# Designing a nanobody against an EAL domain-containing protein

The target is an EAL domain-containing protein from Pseudomonadota, possibly just one domain of it.

Target sequence: MSMAFQPIVDNAKHQIYAYEALVRGPKEEPAGFILNQINDRNRYFFDQAARVTAIRLAAELGLSSSDCQTMLSINFMPNAIYNPKTCIRATIEAAKLYHFDLNRLIFEVAEAEKIVDRNHLMNIIDVYRYHGFTIAL

Starting nanobody, numbered sequentially along the chain: QVQLVESGGGLVQSGDSLRLSCTASGRLSSYFMMGWYRQAPGKRRELVADIFGFGITNYADSVKGRFTISRDNTKDTVYLQMNSLKPEDTAVYYCNAISGDDDRMYWGKGTQVTVSS

Predicted starting complex, target first:
């Protein structure tokens, strides 16, 4: 699994505000190559692996530098999360490993996700915001 | 608790091959991600290769075509086959895994690989 990074522009400032990490196959195949392999049994594993991979690759491109203010947007799957407090552990450890400030991480609900339980989503948002993450809906 | 035990490091000459093994406690199917990192003196730890729970593999550009990551679920072991070794491959090699049981990242103690000219 790899990532492509798409700029998100602040239209008012004409500046790059964030990069969105978009999943790709290991040979840069389109997202469908990976997403078509996701099922109910592996969805949580994929979601966790995608977060760690996005942080690593962004850091390797220089986004983790203390001089950089640009955000990293990571797509995630709220319906795959059973315990929001535990699901961020590997994310926090990856950010520490690559010196990526947690306040520069945006978690965005993946476009394909249909939210089934809004109370569960709000609990995820509260937990993630408590740890310094930004949530985008 | 996850335990990762590396083996297979050593001193070899340039052009030689070496095979690293990482044996995990518990079943390999429980891990989101397993892989190999390396750290040379004065350098940051870098990814060498990883393998996901559904079998997709990735490699650092510096090792593509020379190194192969694989797994044996019957032995709960991940392998790194290292061919055409170069002096710049000299490092401590660490096994890494992310557990689906507790969502934590685990590291082995590392195994030294030294490639002489």
């Amino acid at each position: 699994m790899s990532m492509a990074f798409q700029p998100i522009v602040d239209n008012a400032k004409h500046q790059i505000y964030a990069y969105e990490a978009l999943v790709r196959g290991p040979k840069e195949e389109p997202a469908g190559f990976i997403l078509n392999q996701i099922n109910d049994r592996n969805r949580y594993f994929f979601d966790q692996a995608a977060r760690v991979t996005a942080i690593r690759l962004a850091a390797e491109l220089g986004l983790s530098s203390s001089d950089c203010q640009t955000m990293l947007s990571i797509n995630f799957m709220p319906n795959a999360i059973y315990n929001p407090k535990t699901c961020i552990r590997a994310t926090i450890e990856a950010a520490k490993l690559y010196h990526f400030d947690l306040n520069r991480l945006i978690f965005e609900v993946a476009e394909a996700e249909k939210i089934v339980d809004r109370n569960h989503l709000m609990n995820i948002i509260d937990v993630y915001r408590y740890h310094g993450f930004t949530i985008a809906l | 608790q996850v335990q990762l035990v590396e083996s297979g490091g050593g001193l070899v000459q340039s052009g030689d091959s070496l095979r690293l093994s990482c044996t995990a406690s518990g079943r390999l199917s429980s891990y989101f991600m397993m892989g190999w990192y390396r750290q040379a003196p004065g350098k940051r730890r870098e990814l060498v290769a990883d393998i996901f729970g559904f079998g997709i593999t990735n490699y650092a550009d510096s090792v593509k075509g020379r190194f192969t990551i694989s797994r044996d679920n019957t032995k709960d072991t991940v392998y790194l086959q290292m061919n055409s070794l170069k002096p710049e491959d000299t490092a401590v090699y660490y096994c890494n895994a992310i557990s689906g049981d507790d969502d934590r990242m685990y590291w082995g103690k590392g195994t030294q690989v030294t490639v002489s000219s």

All structures and binding effects here are computed predictions, with no experimental measurements behind them.

## CDR3 and the target helices

Problem: How does G100F, in the binder's CDR3, compare with the starting design?

Solution: The calculation strongly disfavors it. Glycine only grazes target F45, and with phenylalanine the complex cannot be modelled reliably. There may be no room for a ring, or the loop may need glycine's flexibility.

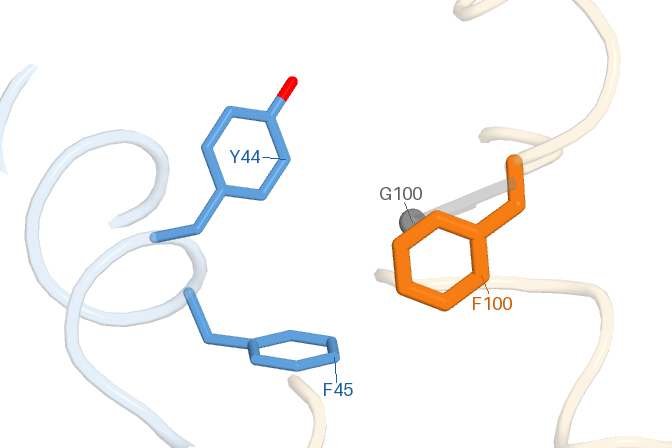
G100F near target Y44 and F45, with the old side chain gray, the new one orange and target residues blue. The close-ups each come from a single predicted structure, whose polar contacts are dashed; the text counts only contacts that most of the models share.

Problem: What happens when D103N removes a negative charge from CDR3?

Solution: This edit is predicted to be highly advantageous, and the candidate becomes the running best. Asparagine keeps the hydrogen bond to target Y44, the packing against Y44 and T86, and the backbone bond to A90, while trading a hydrogen bond to T86 for one to Q48. Binder M33 also gains contact with target A49, and binder R44 a hydrogen bond to target H99. Either the new contacts or the loss of charge could be responsible.

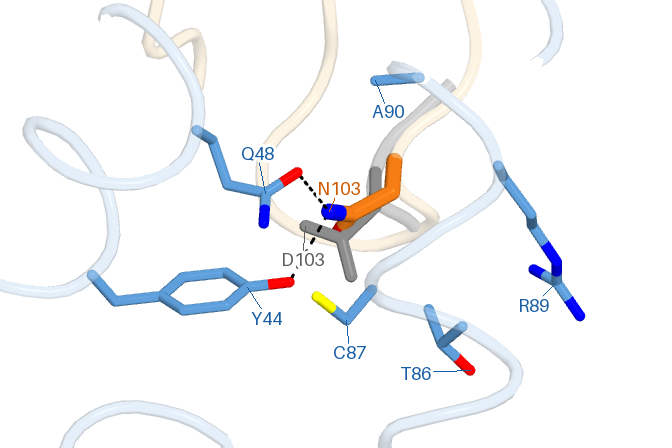
D103N with target Y44, Q48, T86 and A90.

Problem: How does an aromatic ring fare at the end of CDR3, in M105F?

Solution: It is favored by the calculation and carried forward. Like methionine, phenylalanine rests against target E93 and A94 and bonds to E93 through its backbone. It also reaches target V52 and A90, suggesting that the ring better fills a nonpolar space between helices. Binder N58 loses its hydrogen bond to the backbone of target M1.

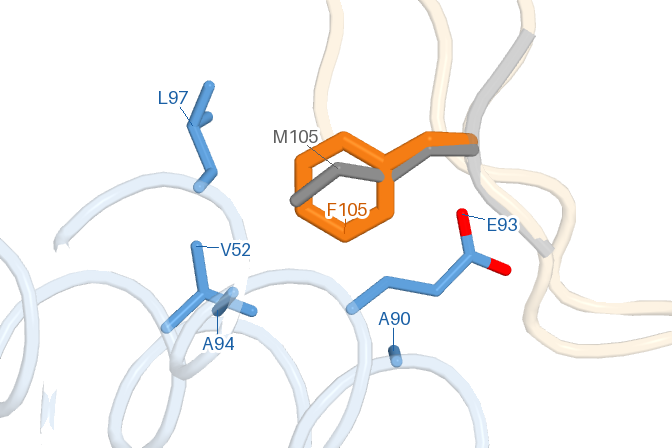
M105F with target V52, A90, E93 and A94.

## CDR2 and the target's N-terminus

Problem: What follows when F52G removes a ring from CDR2?

Solution: Severe damage is predicted, so binder F52 stays. Its ring lies against target M1 and A49, whereas glycine makes no lasting contact. The salt bridge from binder D50 to target R56 also disappears. Binder N58 regains its bond, apparently too little to offset these losses.

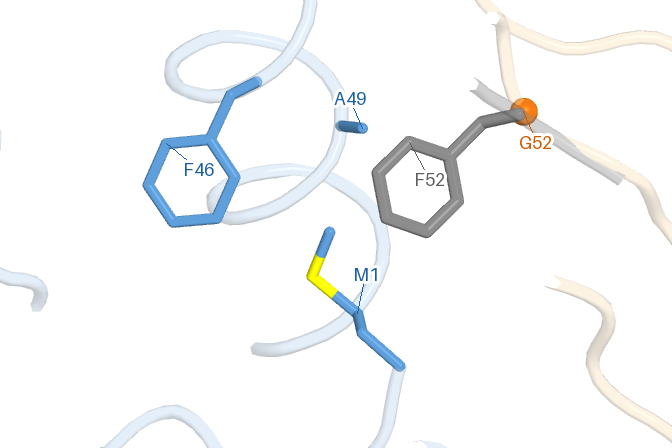
F52G with target M1, F46 and A49.

Problem: Does T57N, an exchange of polar residues in CDR2, matter?

Solution: It is predicted to be tolerated without benefit, and the running best is unchanged. Both residues merely brush target M1 and P26, so this position probably contributes little.

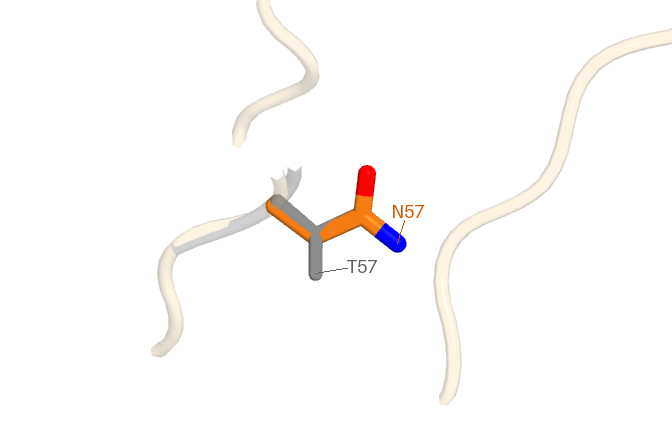
T57N, with no target residue near enough to be drawn.

## The loops around target F45 and V52

Problem: What does G100S do by adding a small side chain to CDR3?

Solution: The calculation disfavors this candidate, and it is dropped. Glycine skims target Y44 and F45, while serine settles against F45 and binder N58 gains contacts with target M1. These gains do not explain the outcome. Since phenylalanine also fares poorly here, the loop may need a backbone shape that suits glycine.

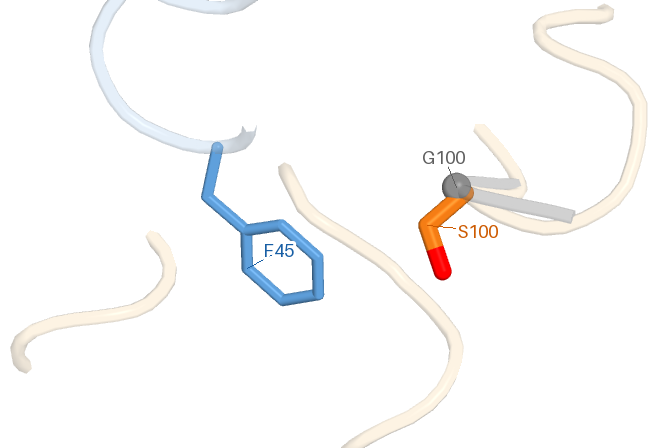
G100S beside target F45.

Problem: How does stiffening CDR1 with S29P affect the design?

Solution: The edit is predicted to be damaging and is not kept. Serine's faint contact with target F45 vanishes. Binder F52 and I56 gain packing, but binder M33 loses target V52, binder D50 its salt bridge, and binder N103 its bond to target Q48. Proline's constrained backbone may shift how all the loops sit.

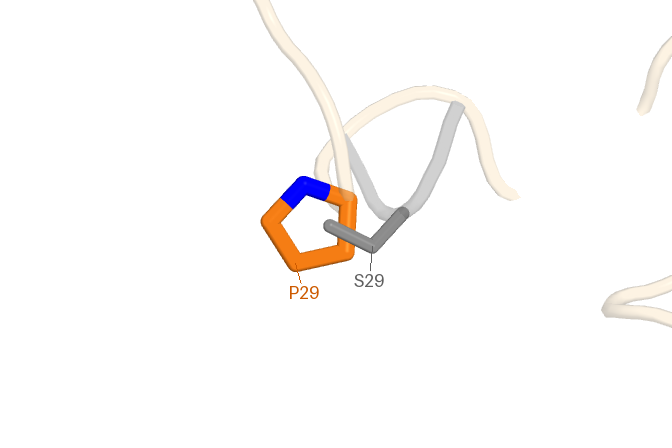
S29P, with no target residue close enough to show.

Problem: What is the effect of M33Y in CDR1?

Solution: It is heavily disfavored by the calculation, so methionine remains. That flexible side chain fits against target A49 and V52, while tyrosine yields no trustworthy model of the complex. A rigid ring with a polar tip plausibly suits this small nonpolar patch poorly.

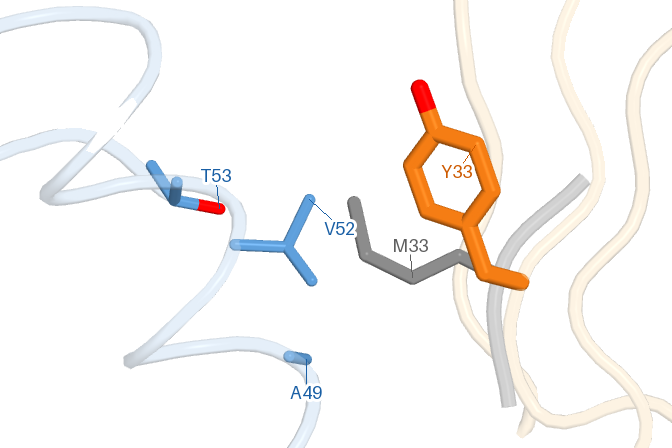
M33Y with target A49, V52 and T53.

Problem: What happens when G53F places a ring between two phenylalanines in CDR2?

Solution: The calculation favors it, giving a new running best. Glycine has no stable contact, but phenylalanine meets target N42, F45 and F46, probably covering an aromatic patch. Nearby, binder F54 gains target I34, binder I56 exchanges target M1 and I34 for F33, and binder N58 recovers its bond to target M1.

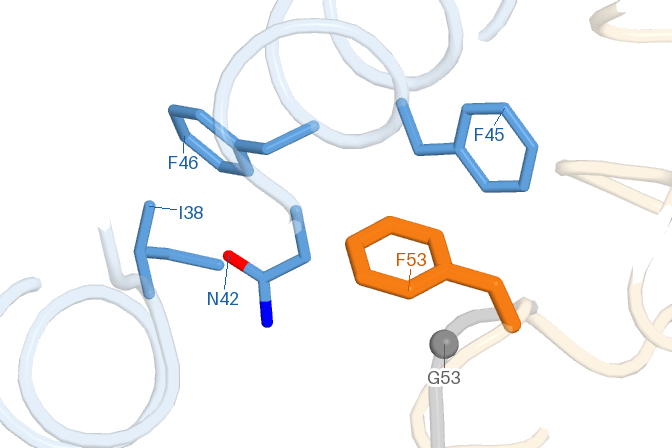
G53F with target I38, N42, F45 and F46.

Problem: How does a larger hydrophobic residue fare in CDR3, with I98F?

Solution: This candidate is predicted to suffer badly and is discarded. Isoleucine sits against target V52, and with phenylalanine no dependable binding arrangement emerges. Binder M33 and F105 already adjoin that valine, so crowding is a likely cause.

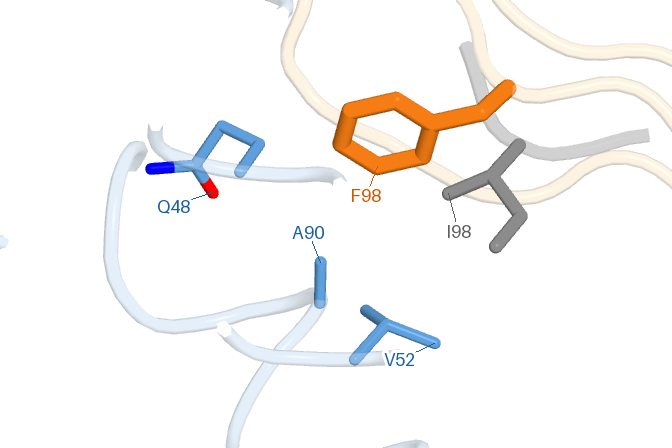
I98F with target Q48, V52 and A90.

Problem: What does a negative charge do in CDR1, with S30D?

Solution: The calculation is essentially indifferent, and serine is retained. Either residue makes only glancing contact with target F45, which suggests that the charge stays exposed to solvent.

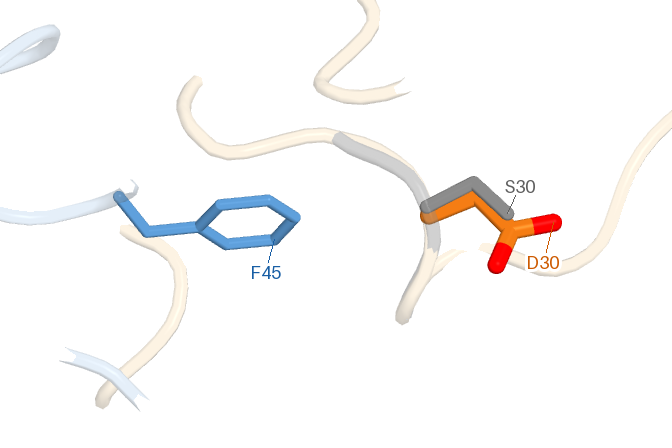
S30D beside target F45.

Problem: How does the small, polar replacement F53S perform in CDR2?

Solution: It is predicted to be very damaging and is set aside. Serine keeps none of the ring's contacts with target N42, F45 and F46, and binder D50 loses its salt bridge. Binder F54 shifts from target I34 to F46 and binder I56 regains target M1, but neither seems to replace the missing ring.

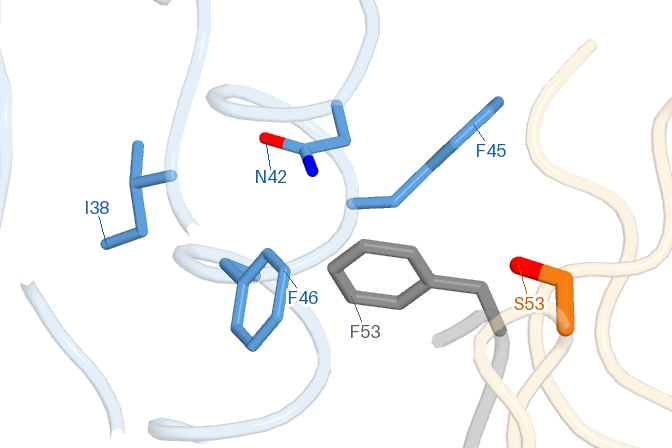
F53S with target I38, N42, F45 and F46.

Problem: What about a polar ring at the same position, F53H?

Solution: The calculation disfavors it, though less than serine, and phenylalanine stays. Of target N42, F45 and F46, histidine holds only F45. Binder F54 again moves from target I34 to F46, and binder I56 loses target F33. Together, the variants suggest that this patch needs a large nonpolar surface.

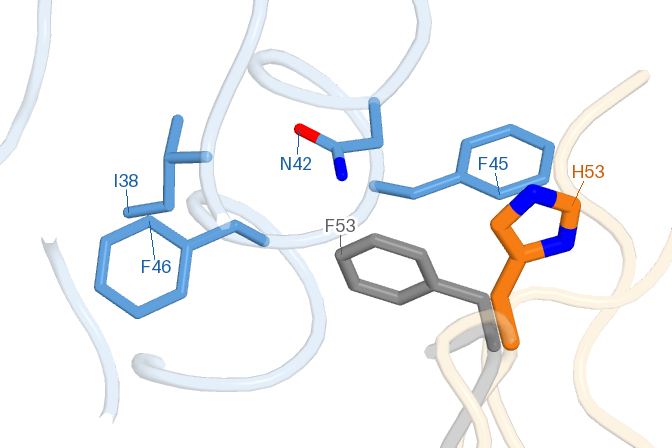
F53H with target I38, N42, F45 and F46.

## CDR3 and CDR1 near target Y44 and Q48

Problem: What happens when N103G removes the asparagine side chain from CDR3?

Solution: The edit is predicted to be tolerated, with no clear gain, so it is not adopted. Glycine keeps the backbone bond to target A90 but gives up the hydrogen bond to Y44 and the packing with Y44 and T86. Binder R104 loses its packing against target R89, while binder F32 gains target V52. The benefit of D103N may therefore owe more to removing aspartate's charge than to asparagine's own contacts.

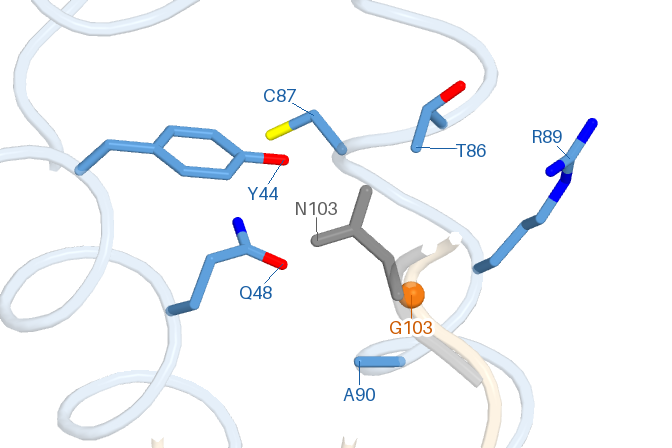
N103G with target Y44, T86, R89 and A90.

Problem: How does enlarging a CDR1 ring with F32W work out?

Solution: It is disfavored by the calculation, leaving the running best as it is. Both rings contact target F45, Q48 and A49. With tryptophan, however, binder M33 loses target A49 and V52, and binder D50 loses its salt bridge. The extra bulk may displace these neighbours, outweighing new contacts made by binder F54, I56 and N103.

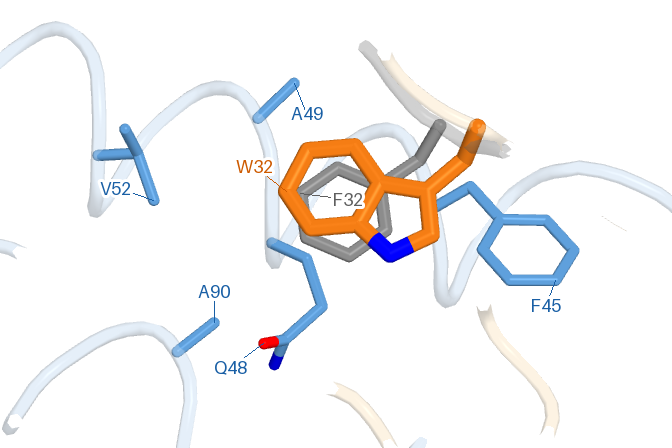
F32W with target F45, Q48, A49 and V52.

## The whole interface

The best design overall carries G53F/D103N/M105F. The calculation strongly favors it over the start and models its interface with confidence.

Final sequence: QVQLVESGGGLVQSGDSLRLSCTASGRLSSYFMMGWYRQAPGKRRELVADIFFFGITNYADSVKGRFTISRDNTKDTVYLQMNSLKPEDTAVYYCNAISGDDNRFYWGKGTQVTVSS

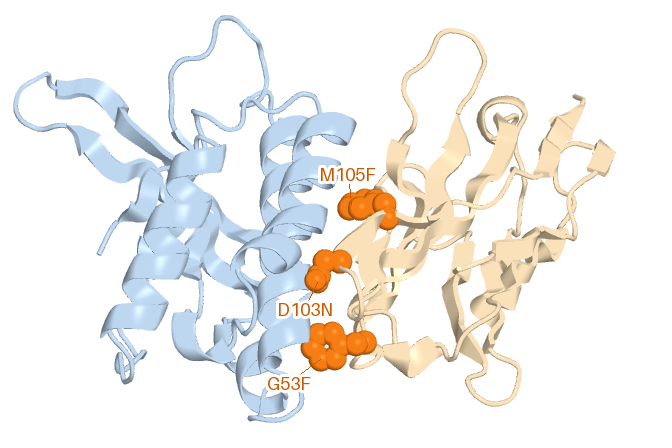
The final complex, with the target pale blue, the binder pale orange and side chains that differ from the start as orange spheres.

The predictions favor closely fitted hydrophobic side chains on this target. Phenylalanine suits binder positions 32, 52 and 53, which together cover target M1, N42, F45, F46, Q48 and A49. It also suits binder position 105, bridging target V52 and the helix bearing A90 and A94. Around target V52, binder M33 and I98 are preferred to the aromatic replacements tried.

Among polar features, the predictions favor an uncharged residue at binder position 103, either asparagine or glycine, with its backbone bonded to target A90. The salt bridge from binder D50 to target R56 is lost in several disfavored candidates, though no edit tests it directly. Framework contacts, including binder Y37 and W107 against target L97, are likewise untested.

On these predictions, a binder should avoid adding a side chain at G100, placing proline at 29, enlarging 32, 33 or 98, and shrinking 52 or 53. Its peripheral positions 30 and 57 accept the polar edits tried but gain nothing from them.